Mutating a minibinder against PqqD

A lone histidine stood among the largely nonpolar residues of the binding site on coenzyme PQQ synthesis protein D (PqqD) from Paenibacillus. It projected from a target helix and hydrogen-bonded to a short strand of an 89-residue minibinder. All structures and outcomes described here were computed, and none was measured.

Target sequence, possibly one domain of the protein: MASYIHKEKFEVLELDGESVILNADAFMVTTLNEVGSFCWSLLHEPCTIRQMIQTVQTHYAVEDESIEQDIEQFVTHLMDCGLIRHAS

Starting binder sequence: MKELKEKPKKFSRTLPFEEFFEESIKGNEDLKEFLEEIEREYLEGKDDPKEVALIYLEAIKLFRKYGSSPYARERIKKILARKYGLKPN

The predicted pose of the binder on its target:
């Protein structure tokens, strides 16, 4: 039920399917690999972890459920870094 | 077995800007030289460290996309100067 959305104040620089996000206030950089960048693109709109898992599994044709833990850890990490927020 | 080791373990990694900067230029002398040119030509005397960080990140991105030729370097400088309102020193 909880939805997430990225905050819009961060500069995002994309190269070859990977992304670099600058948190200028903290002088911290977050790099996203290809799958992370894809997930980040879903966060332009409110997105639940369940929706993100389903979209990633469909897009990459992944049958391994370990991707679910990876996505949960990703969302937790971005929340901890202050890059995303609860949408509602 | 090899495929399992290639599975991405980590979608994201967070590190200080200075560490990212050093990793970016490690073993890439052309990029290091280019960023020093940017600093000398546009950034000397600039006192907004957040904007300076953004300019460095964008320079790194554009350098990786367009390469290190003299033509590419001048084109990147024009892009950065226009986007960030930079005037040559």
């Amino acid at each position: 039920m909880a939805s997430y959305i990225h905050k819009e104040k961060f500069e995002v620089l994309e190269l070859d399917g990977e992304s670099v996000i600058l948190n200028a206030d903290a002088f911290m950089v977050t790099t996203l690999n290809e799958v992370g960048s894809f997930c980040w693109s879903l966060l332009h709109e409110p997105c639940t972890i369940r929706q993100m898992i389903q979209t990633v599994q469909t897009h990459y044709a992944v049958e391994d459920e370990s991707i679910e833990q990876d996505i949960e850890q990703f969302v937790t990490h971005l929340m901890d870094c202050g890059l995303i927020r609860h949408a509602s | 077995m090899k495929e399992l080791k290639e599975k991405p373990k980590k979608f994201s990694r967070t590190l200080p800007f200075e560490e990212f900067f050093e990793e970016s230029i490690k073993g890439n002398e052309d990029l290091k030289e280019f960023l020093e040119e940017i600093e000398r030509e546009y950034l000397e005397g600039k006192d907004d460290p957040k904007e300076v960080a953004l300019i460095y990140l964008e320079a790194i991105k554009l350098f990786r996309k367009y390469g290190s030729s003299p033509y590419a370097r001048e084109r990147i400088k024009k892009i950065l100067a226009r986007k960030y309102g930079l005037k040559p020193n």

That histidine was target His77. Beside it, the binder's strand paired with the backbone of target Val29 and Thr31. Binder Phe11 reached from the preceding loop in among the target's helices, while the binder's third helix lay across the target's strands.

A script chose the mutations, all in the binder. Each variant was made from and compared with the baseline, meaning the best design up to that point, and its mutations were carried forward only if it scored above that design.

Variant 1. The mutations p.Phe20Tyr, p.Glu58Asn and p.Tyr84Phe fell in the first, third and fourth helices. Phe20 had touched target Val29 and Thr31, Glu58 had touched target Leu13, and Tyr84 had no lasting partner. The variant scored above the starting design and became the baseline. Those contacts remained, Tyr20 also reached target Val20, and binder Lys50 picked up target Phe27. Broader nonpolar packing may have helped, although no single mutation could be credited.

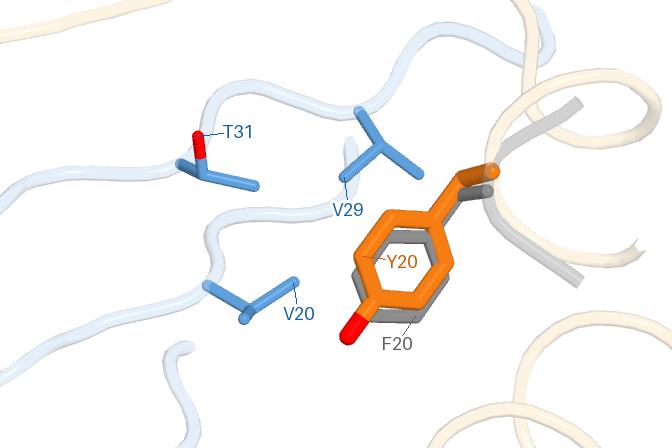
The p.Phe20Tyr site, with the old side chain in gray, the new one in orange, and target Val20, Val29 and Thr31 in blue. The close-ups each come from a single predicted structure, whose polar contacts are dashed; the description keeps to bonds found in a majority of the models.

Variant 2. Two strand mutations, p.Arg13His and p.Thr14Asp, accompanied p.Arg64Ala in the third helix. Arg13 had paired with the backbone of target Thr31, and Arg64 had grazed target Leu15. Thr14 had rested against target Met28 and Cys81 while hydrogen-bonding to target Thr30 and His77. This combination scored below the baseline. Asp14 kept the hydrogen bonds but lost both sulfur-containing neighbors, suggesting that a carboxylate suited this partly nonpolar spot poorly. The other mutations may also have contributed.

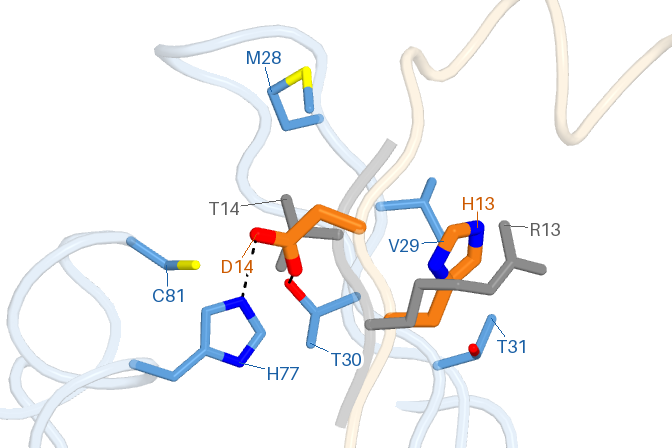
The p.Thr14Asp and p.Arg13His sites, with target Met28, Thr30, Thr31, His77 and Cys81.

Variant 3. With p.Leu15Val, the strand gave up a leucine that had met target Val29 through both backbone and side chain. The score was about level with the baseline. Valine kept only the backbone hydrogen bond, so the side-chain contact appeared to add little.

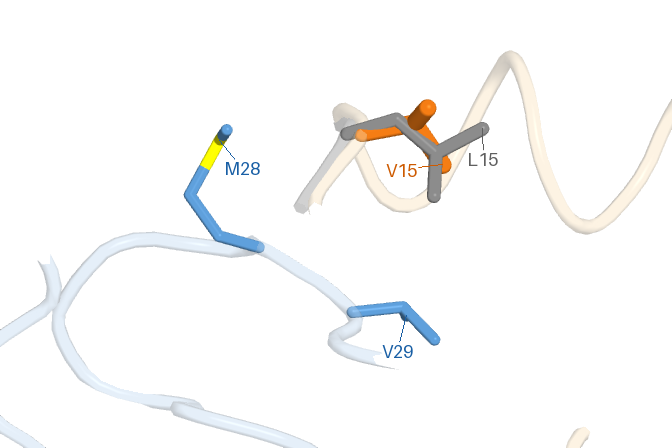
The p.Leu15Val site beside target Met28 and Val29.

Variant 4. In the N-terminal loop, p.Lys7Arg replaced a lysine that had formed a salt bridge with target Asp70. The variant roughly matched the baseline. Arginine preserved the charge but found no stable partner, which suggested that the bridge was dispensable.

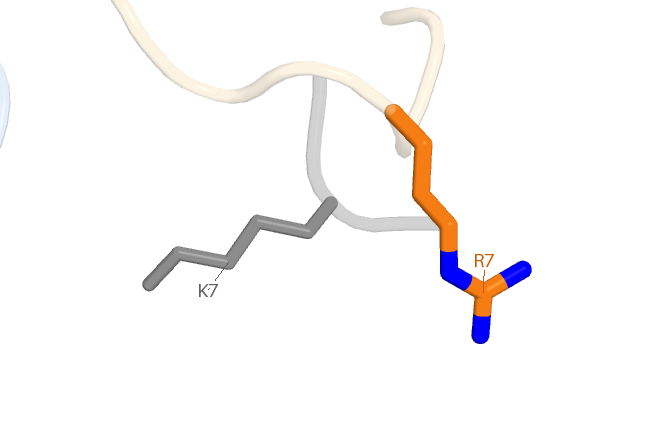
The p.Lys7Arg site, with the old binder laid onto the new pose.

Variant 5. Here p.Leu15Trp in the strand joined p.Lys50Met and p.Lys65Phe in the third helix. Binder Leu15 had touched target Val29, and Lys65 had touched the target's own Leu15. Lys50 had lain along target Ala24, Asp25 and Phe27, pairing its charge with the aspartate. The result scored far below the baseline. Trp15 added a hydrogen bond to target Thr31, but Met50 could not form the salt bridge, and another between binder Lys83 and target Glu11 disappeared. Lost charge pairing was a plausible cause, as was the added aromatic bulk.

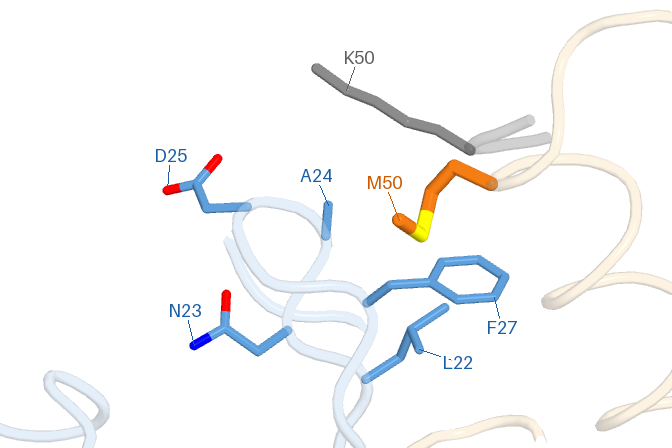
The p.Lys50Met site near target Ala24, Asp25 and Phe27.

Variant 6. The loop, strand and first helix received p.Lys5Ala, p.Arg13Trp and p.Phe17Val, respectively. Lys5 had no regular contact, Arg13 had bonded to the backbone of target Thr31, and Phe17 had bonded to that of target Phe27 while touching target Val29. Together they scored below the baseline. The backbone bonds survived and Val17 added packing against target Phe27, but the side chain of binder Leu15 left target Val29. These small shifts did not identify a cause.

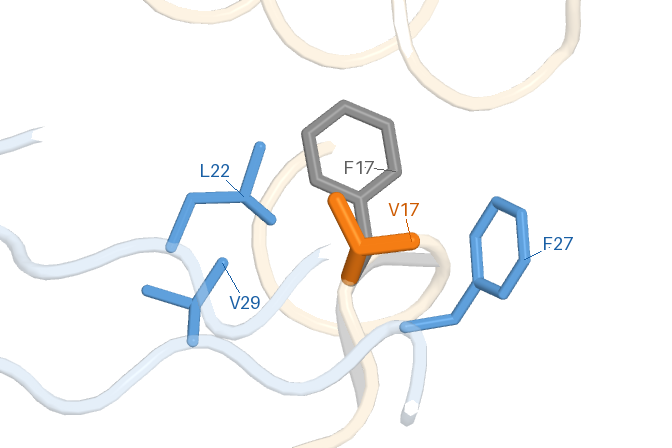
The p.Phe17Val site with target Leu22, Phe27 and Val29.

Variant 7. Near the N-terminus, p.Met1Ile and p.Leu4Trp replaced residues that had touched target Ala61 and brushed target Val62, respectively. In the strand, p.Thr14Asn replaced the partner of target Met28, Thr30, His77 and Cys81. The score hardly moved. Ile1 met target Tyr60, Trp4 settled against target Val62, and Asn14 retained only target Thr30 and Cys81. A neutral polar residue seemed tolerable at position 14, unless the loop mutations masked a cost.

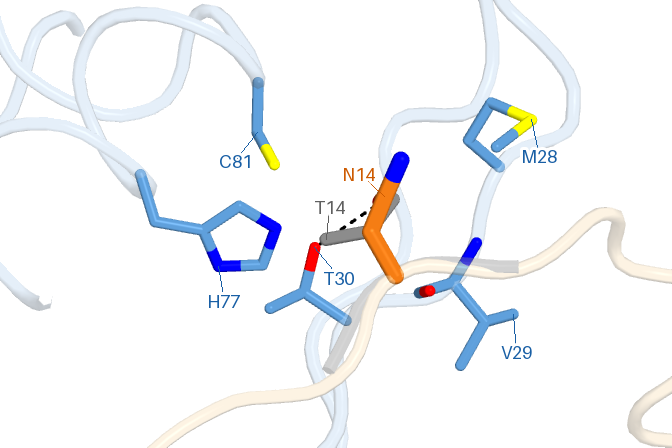
The p.Thr14Asn site among target Met28, Thr30, His77 and Cys81.

Variant 8. The strand mutation p.Ser12Gln lengthened a residue that had touched target Phe74 and hydrogen-bonded to target His77. It scored on a par with the baseline. Glutamine lay against both rings without the hydrogen bond, perhaps trading one modest interaction for another.

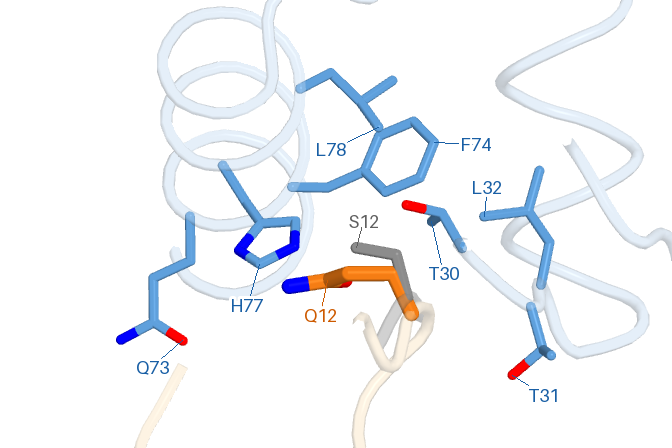
The p.Ser12Gln site near target Phe74 and His77.

Variant 9. This variant combined p.Arg13Ala in the strand with p.Ala53Ser and p.Leu54Tyr in the third helix. Arg13 had paired with the backbone of target Thr31, Ala53 had touched target Phe27, and Leu54 had touched target Glu11 and Leu22. Its score fell below the baseline. Ala13 kept the backbone bond and Tyr54 additionally reached target Ala24, but Ser53 only skimmed target Leu22 and Phe27. A hydroxyl facing these nonpolar residues may have been costly, and alanine may have supported the strand less well.

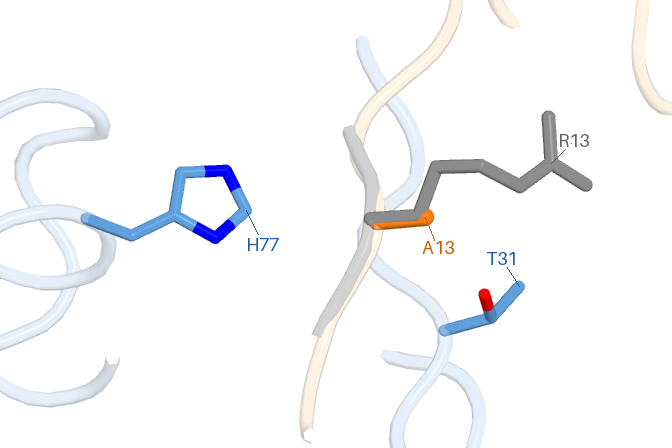
The p.Arg13Ala site with target Thr31 and His77.

Variant 10. The loop mutations p.Lys2Glu and p.Pro8Leu came with p.Asn58Trp in the third helix. Lys2 had touched target Tyr60, Pro8 had grazed target Asp70, and Asn58 had touched target Leu13. The design scored below the baseline. Glu2 had no partner, Trp58 stayed on target Leu13, and Leu8 lay against target Ile67 and Asp70. Binder Lys7 gained contacts, but binder Phe11 lost target Cys39 and Ile67. Removing the rigid proline may have rearranged the loop at Phe11's expense.

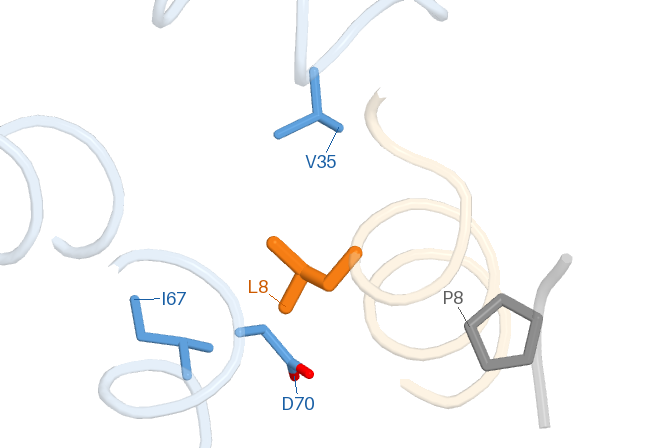
The p.Pro8Leu site near target Val35, Ile67 and Asp70, with the old binder laid onto the new pose.

Variant 11. In the third helix, p.Lys61His replaced a lysine that had stretched across target Leu13, Glu14 and Leu15, hydrogen-bonding to the glutamate's backbone. Scoring above the baseline, this variant took its place. His61 touched target Leu13 and Glu14 without that bond, while binder Asn58 gained a hydrogen bond to target Glu11. The compact, mostly uncharged ring may have let the helix sit more favorably on the target's strand.

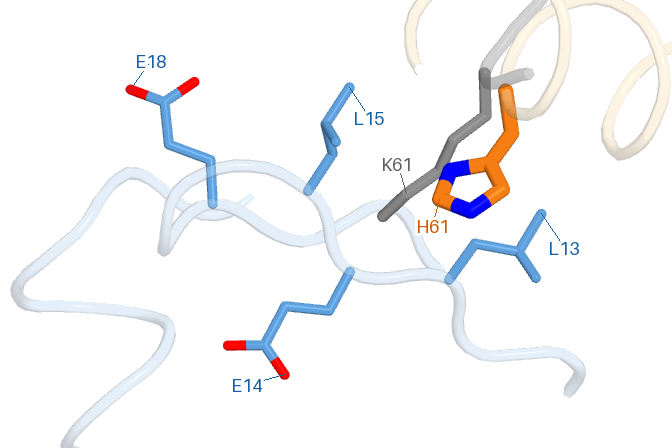
The p.Lys61His site beside target Leu13, Glu14 and Leu15.

Variant 12. The loop mutation p.Lys2Asn was combined with p.Ser12Gly and p.Leu15Val in the strand. Lys2 had no steady partner in this baseline, Ser12 had engaged target Phe74 and His77, and Leu15 had engaged target Val29. The score was essentially unchanged. Gly12 lost both partners and only brushed target Thr31, Leu32 and Asn33, while Val15 kept just its backbone bond. Backbone pairing apparently mattered more than either side chain.

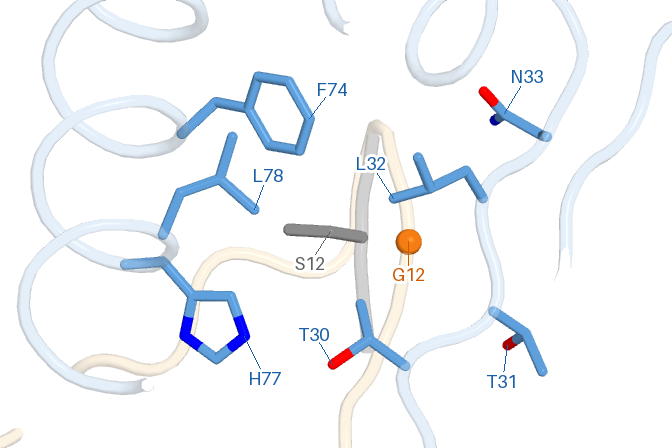
The p.Ser12Gly site with target Thr31, Leu32, Asn33, Phe74 and His77.

Variant 13. The mutations were p.Phe11Arg in the loop, p.Thr14Leu in the strand and p.Asn58Thr in the third helix. Phe11 had filled a pocket lined by target Val35, Gly36, Cys39, Ile67, Asp70, Ile71 and Phe74. Thr14 had hydrogen-bonded to target Thr30 and His77, and Asn58 to target Glu11. This variant scored far below the baseline. Arg11 formed a salt bridge with target Asp70 but lost much of the pocket, and the hydrogen bonds from positions 14 and 58 vanished. Exchanging a buried ring for a charge was probably costly, although that effect was not isolated.

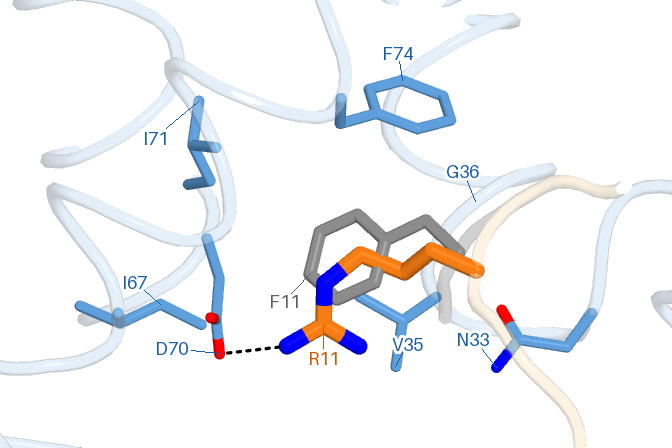
The p.Phe11Arg site among target Val35, Ile67, Asp70, Ile71 and Phe74.

Variant 14. On its own, p.Phe17Val removed the first-helix ring that had touched target Val29. The variant scored about level with the baseline. Valine kept the backbone bond to target Phe27 and touched target Leu22, Phe27 and Val29, although binder Ala53 lost its contact. A smaller nonpolar residue seemed sufficient, shifting suspicion in variant 6 toward p.Arg13Trp or p.Lys5Ala.

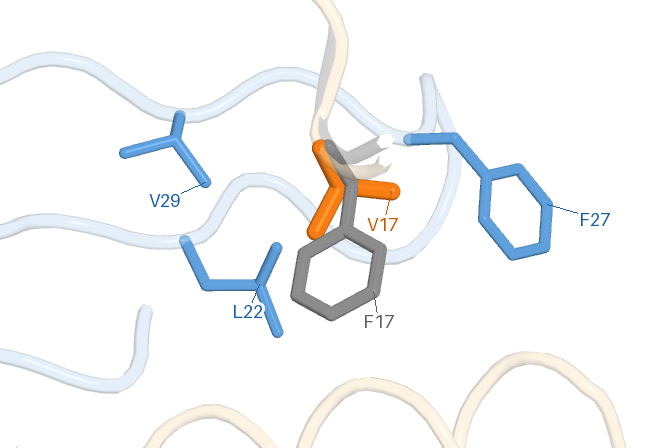
The p.Phe17Val site beside target Leu22, Phe27 and Val29.

Variant 15. Valines entered the loop and two helices through p.Lys7Val, p.Phe17Val and p.Leu57Val. Lys7 had no lasting contact in this baseline, Phe17 had touched target Val29, and Leu57 had spanned target Leu13, Val20 and Leu22. No clear change in score followed. Val7 reached target Val62, Val17 touched target Phe27 and Val29, and Val57 retained only target Leu22. The patch seemed to tolerate thinner packing when it stayed nonpolar.

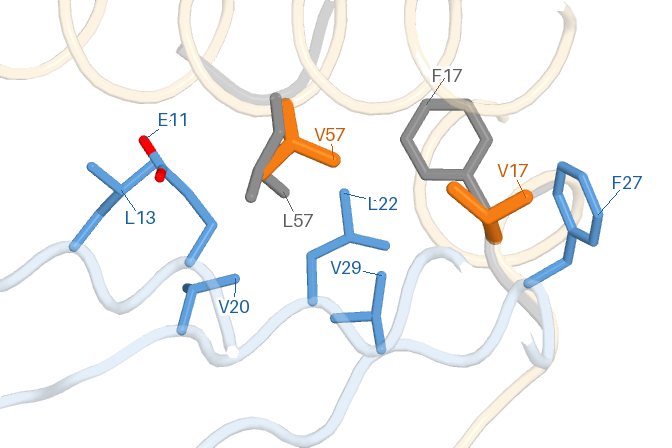
The p.Phe17Val and p.Leu57Val sites with target Leu13, Val20, Leu22, Phe27 and Val29.

Variant 16. Alone, p.Lys7Val replaced that same unpartnered loop lysine. It scored much like the baseline. Valine met target Val62 and Ile67, and binder Lys2 formed a salt bridge with target Glu34. Contacts from a presumably flexible loop may have barely repaid the cost of holding it still.

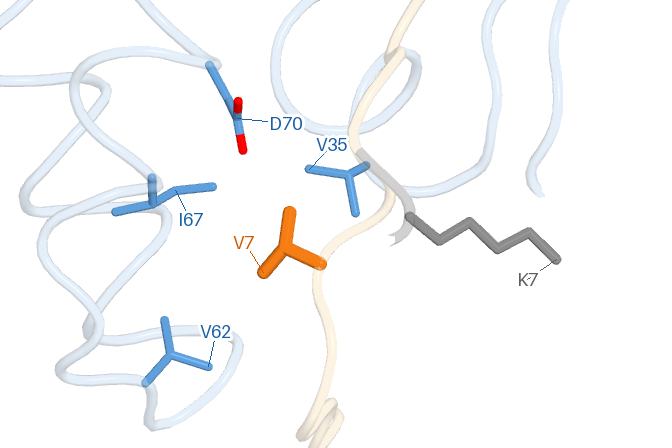
The p.Lys7Val site near target Val62 and Ile67, with the old binder laid onto the new pose.

Variant 17. Farther along the loop, p.Lys10Ser changed a residue whose backbone had hydrogen-bonded to target Asn33. Variant and baseline scored about equally. Serine kept the bond, as expected for an interaction that did not use the side chain.

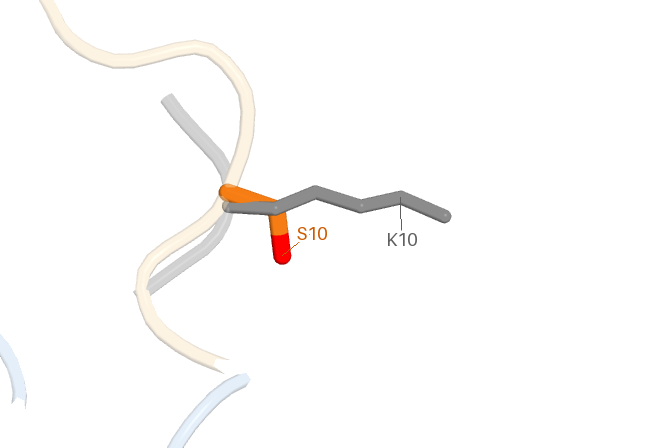
The p.Lys10Ser site in close-up.

Variant 18. The strand mutation p.Leu15Val, now alone alongside binder His61, shortened the side chain that had rested on target Val29. The score stayed close to the baseline. Only the backbone bond remained, again suggesting that the leucine's extra reach was unnecessary.

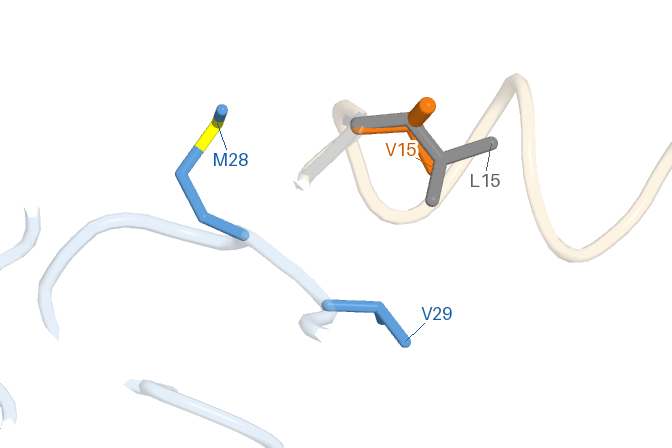
The p.Leu15Val site with target Met28 and Val29.

The best design was variant 11, which carried p.Phe20Tyr, p.Glu58Asn, p.Lys61His and p.Tyr84Phe. It scored far above the starting design, and its interface was predicted with confidence.

Final binder sequence: MKELKEKPKKFSRTLPFEEYFEESIKGNEDLKEFLEEIEREYLEGKDDPKEVALIYLNAIHLFRKYGSSPYARERIKKILARKFGLKPN

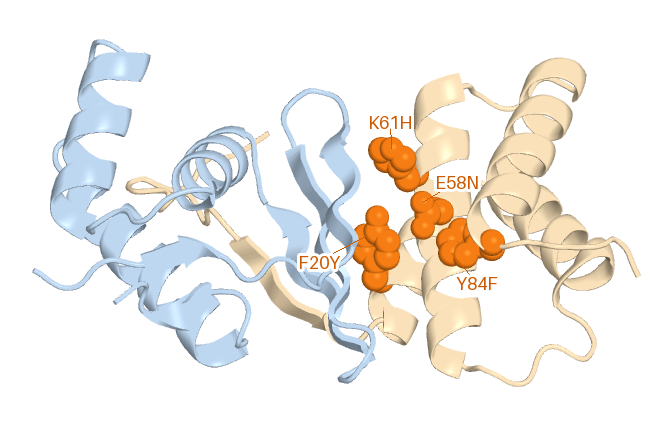
The whole final complex, with the target in pale blue, the binder in pale orange, and the side chains that differ from the start as orange spheres.

The predictions favored a binder with an aromatic ring at position 11, filling the target's helical pocket, and backbone bonds from positions 11, 13, 15 and 17 to target Asn33, Thr31, Val29 and Phe27. A small, neutral polar residue suited binder position 14, near target Thr30 and His77. Binder positions 7, 10 and 12 were permissive, and valine sufficed at 15 and 17.

Over the target's strands, the favored binder had histidine at 61, the only gain isolated to one mutation, along with Tyr20 and Asn58. It kept nonpolar residues at 53, 54 and 57, and lysines at 50 and 83 opposite target Asp25 and Glu11.

The evidence on what to avoid came entirely from combined mutations. The predictions disfavored binders with arginine at 11, aspartate or leucine at 14, tryptophan at 15 or 58, or serine at 53, and those lacking Pro8 or Lys50. They also favored keeping binder Arg13: every variant that replaced it scored below its baseline, although its contacts did not explain why.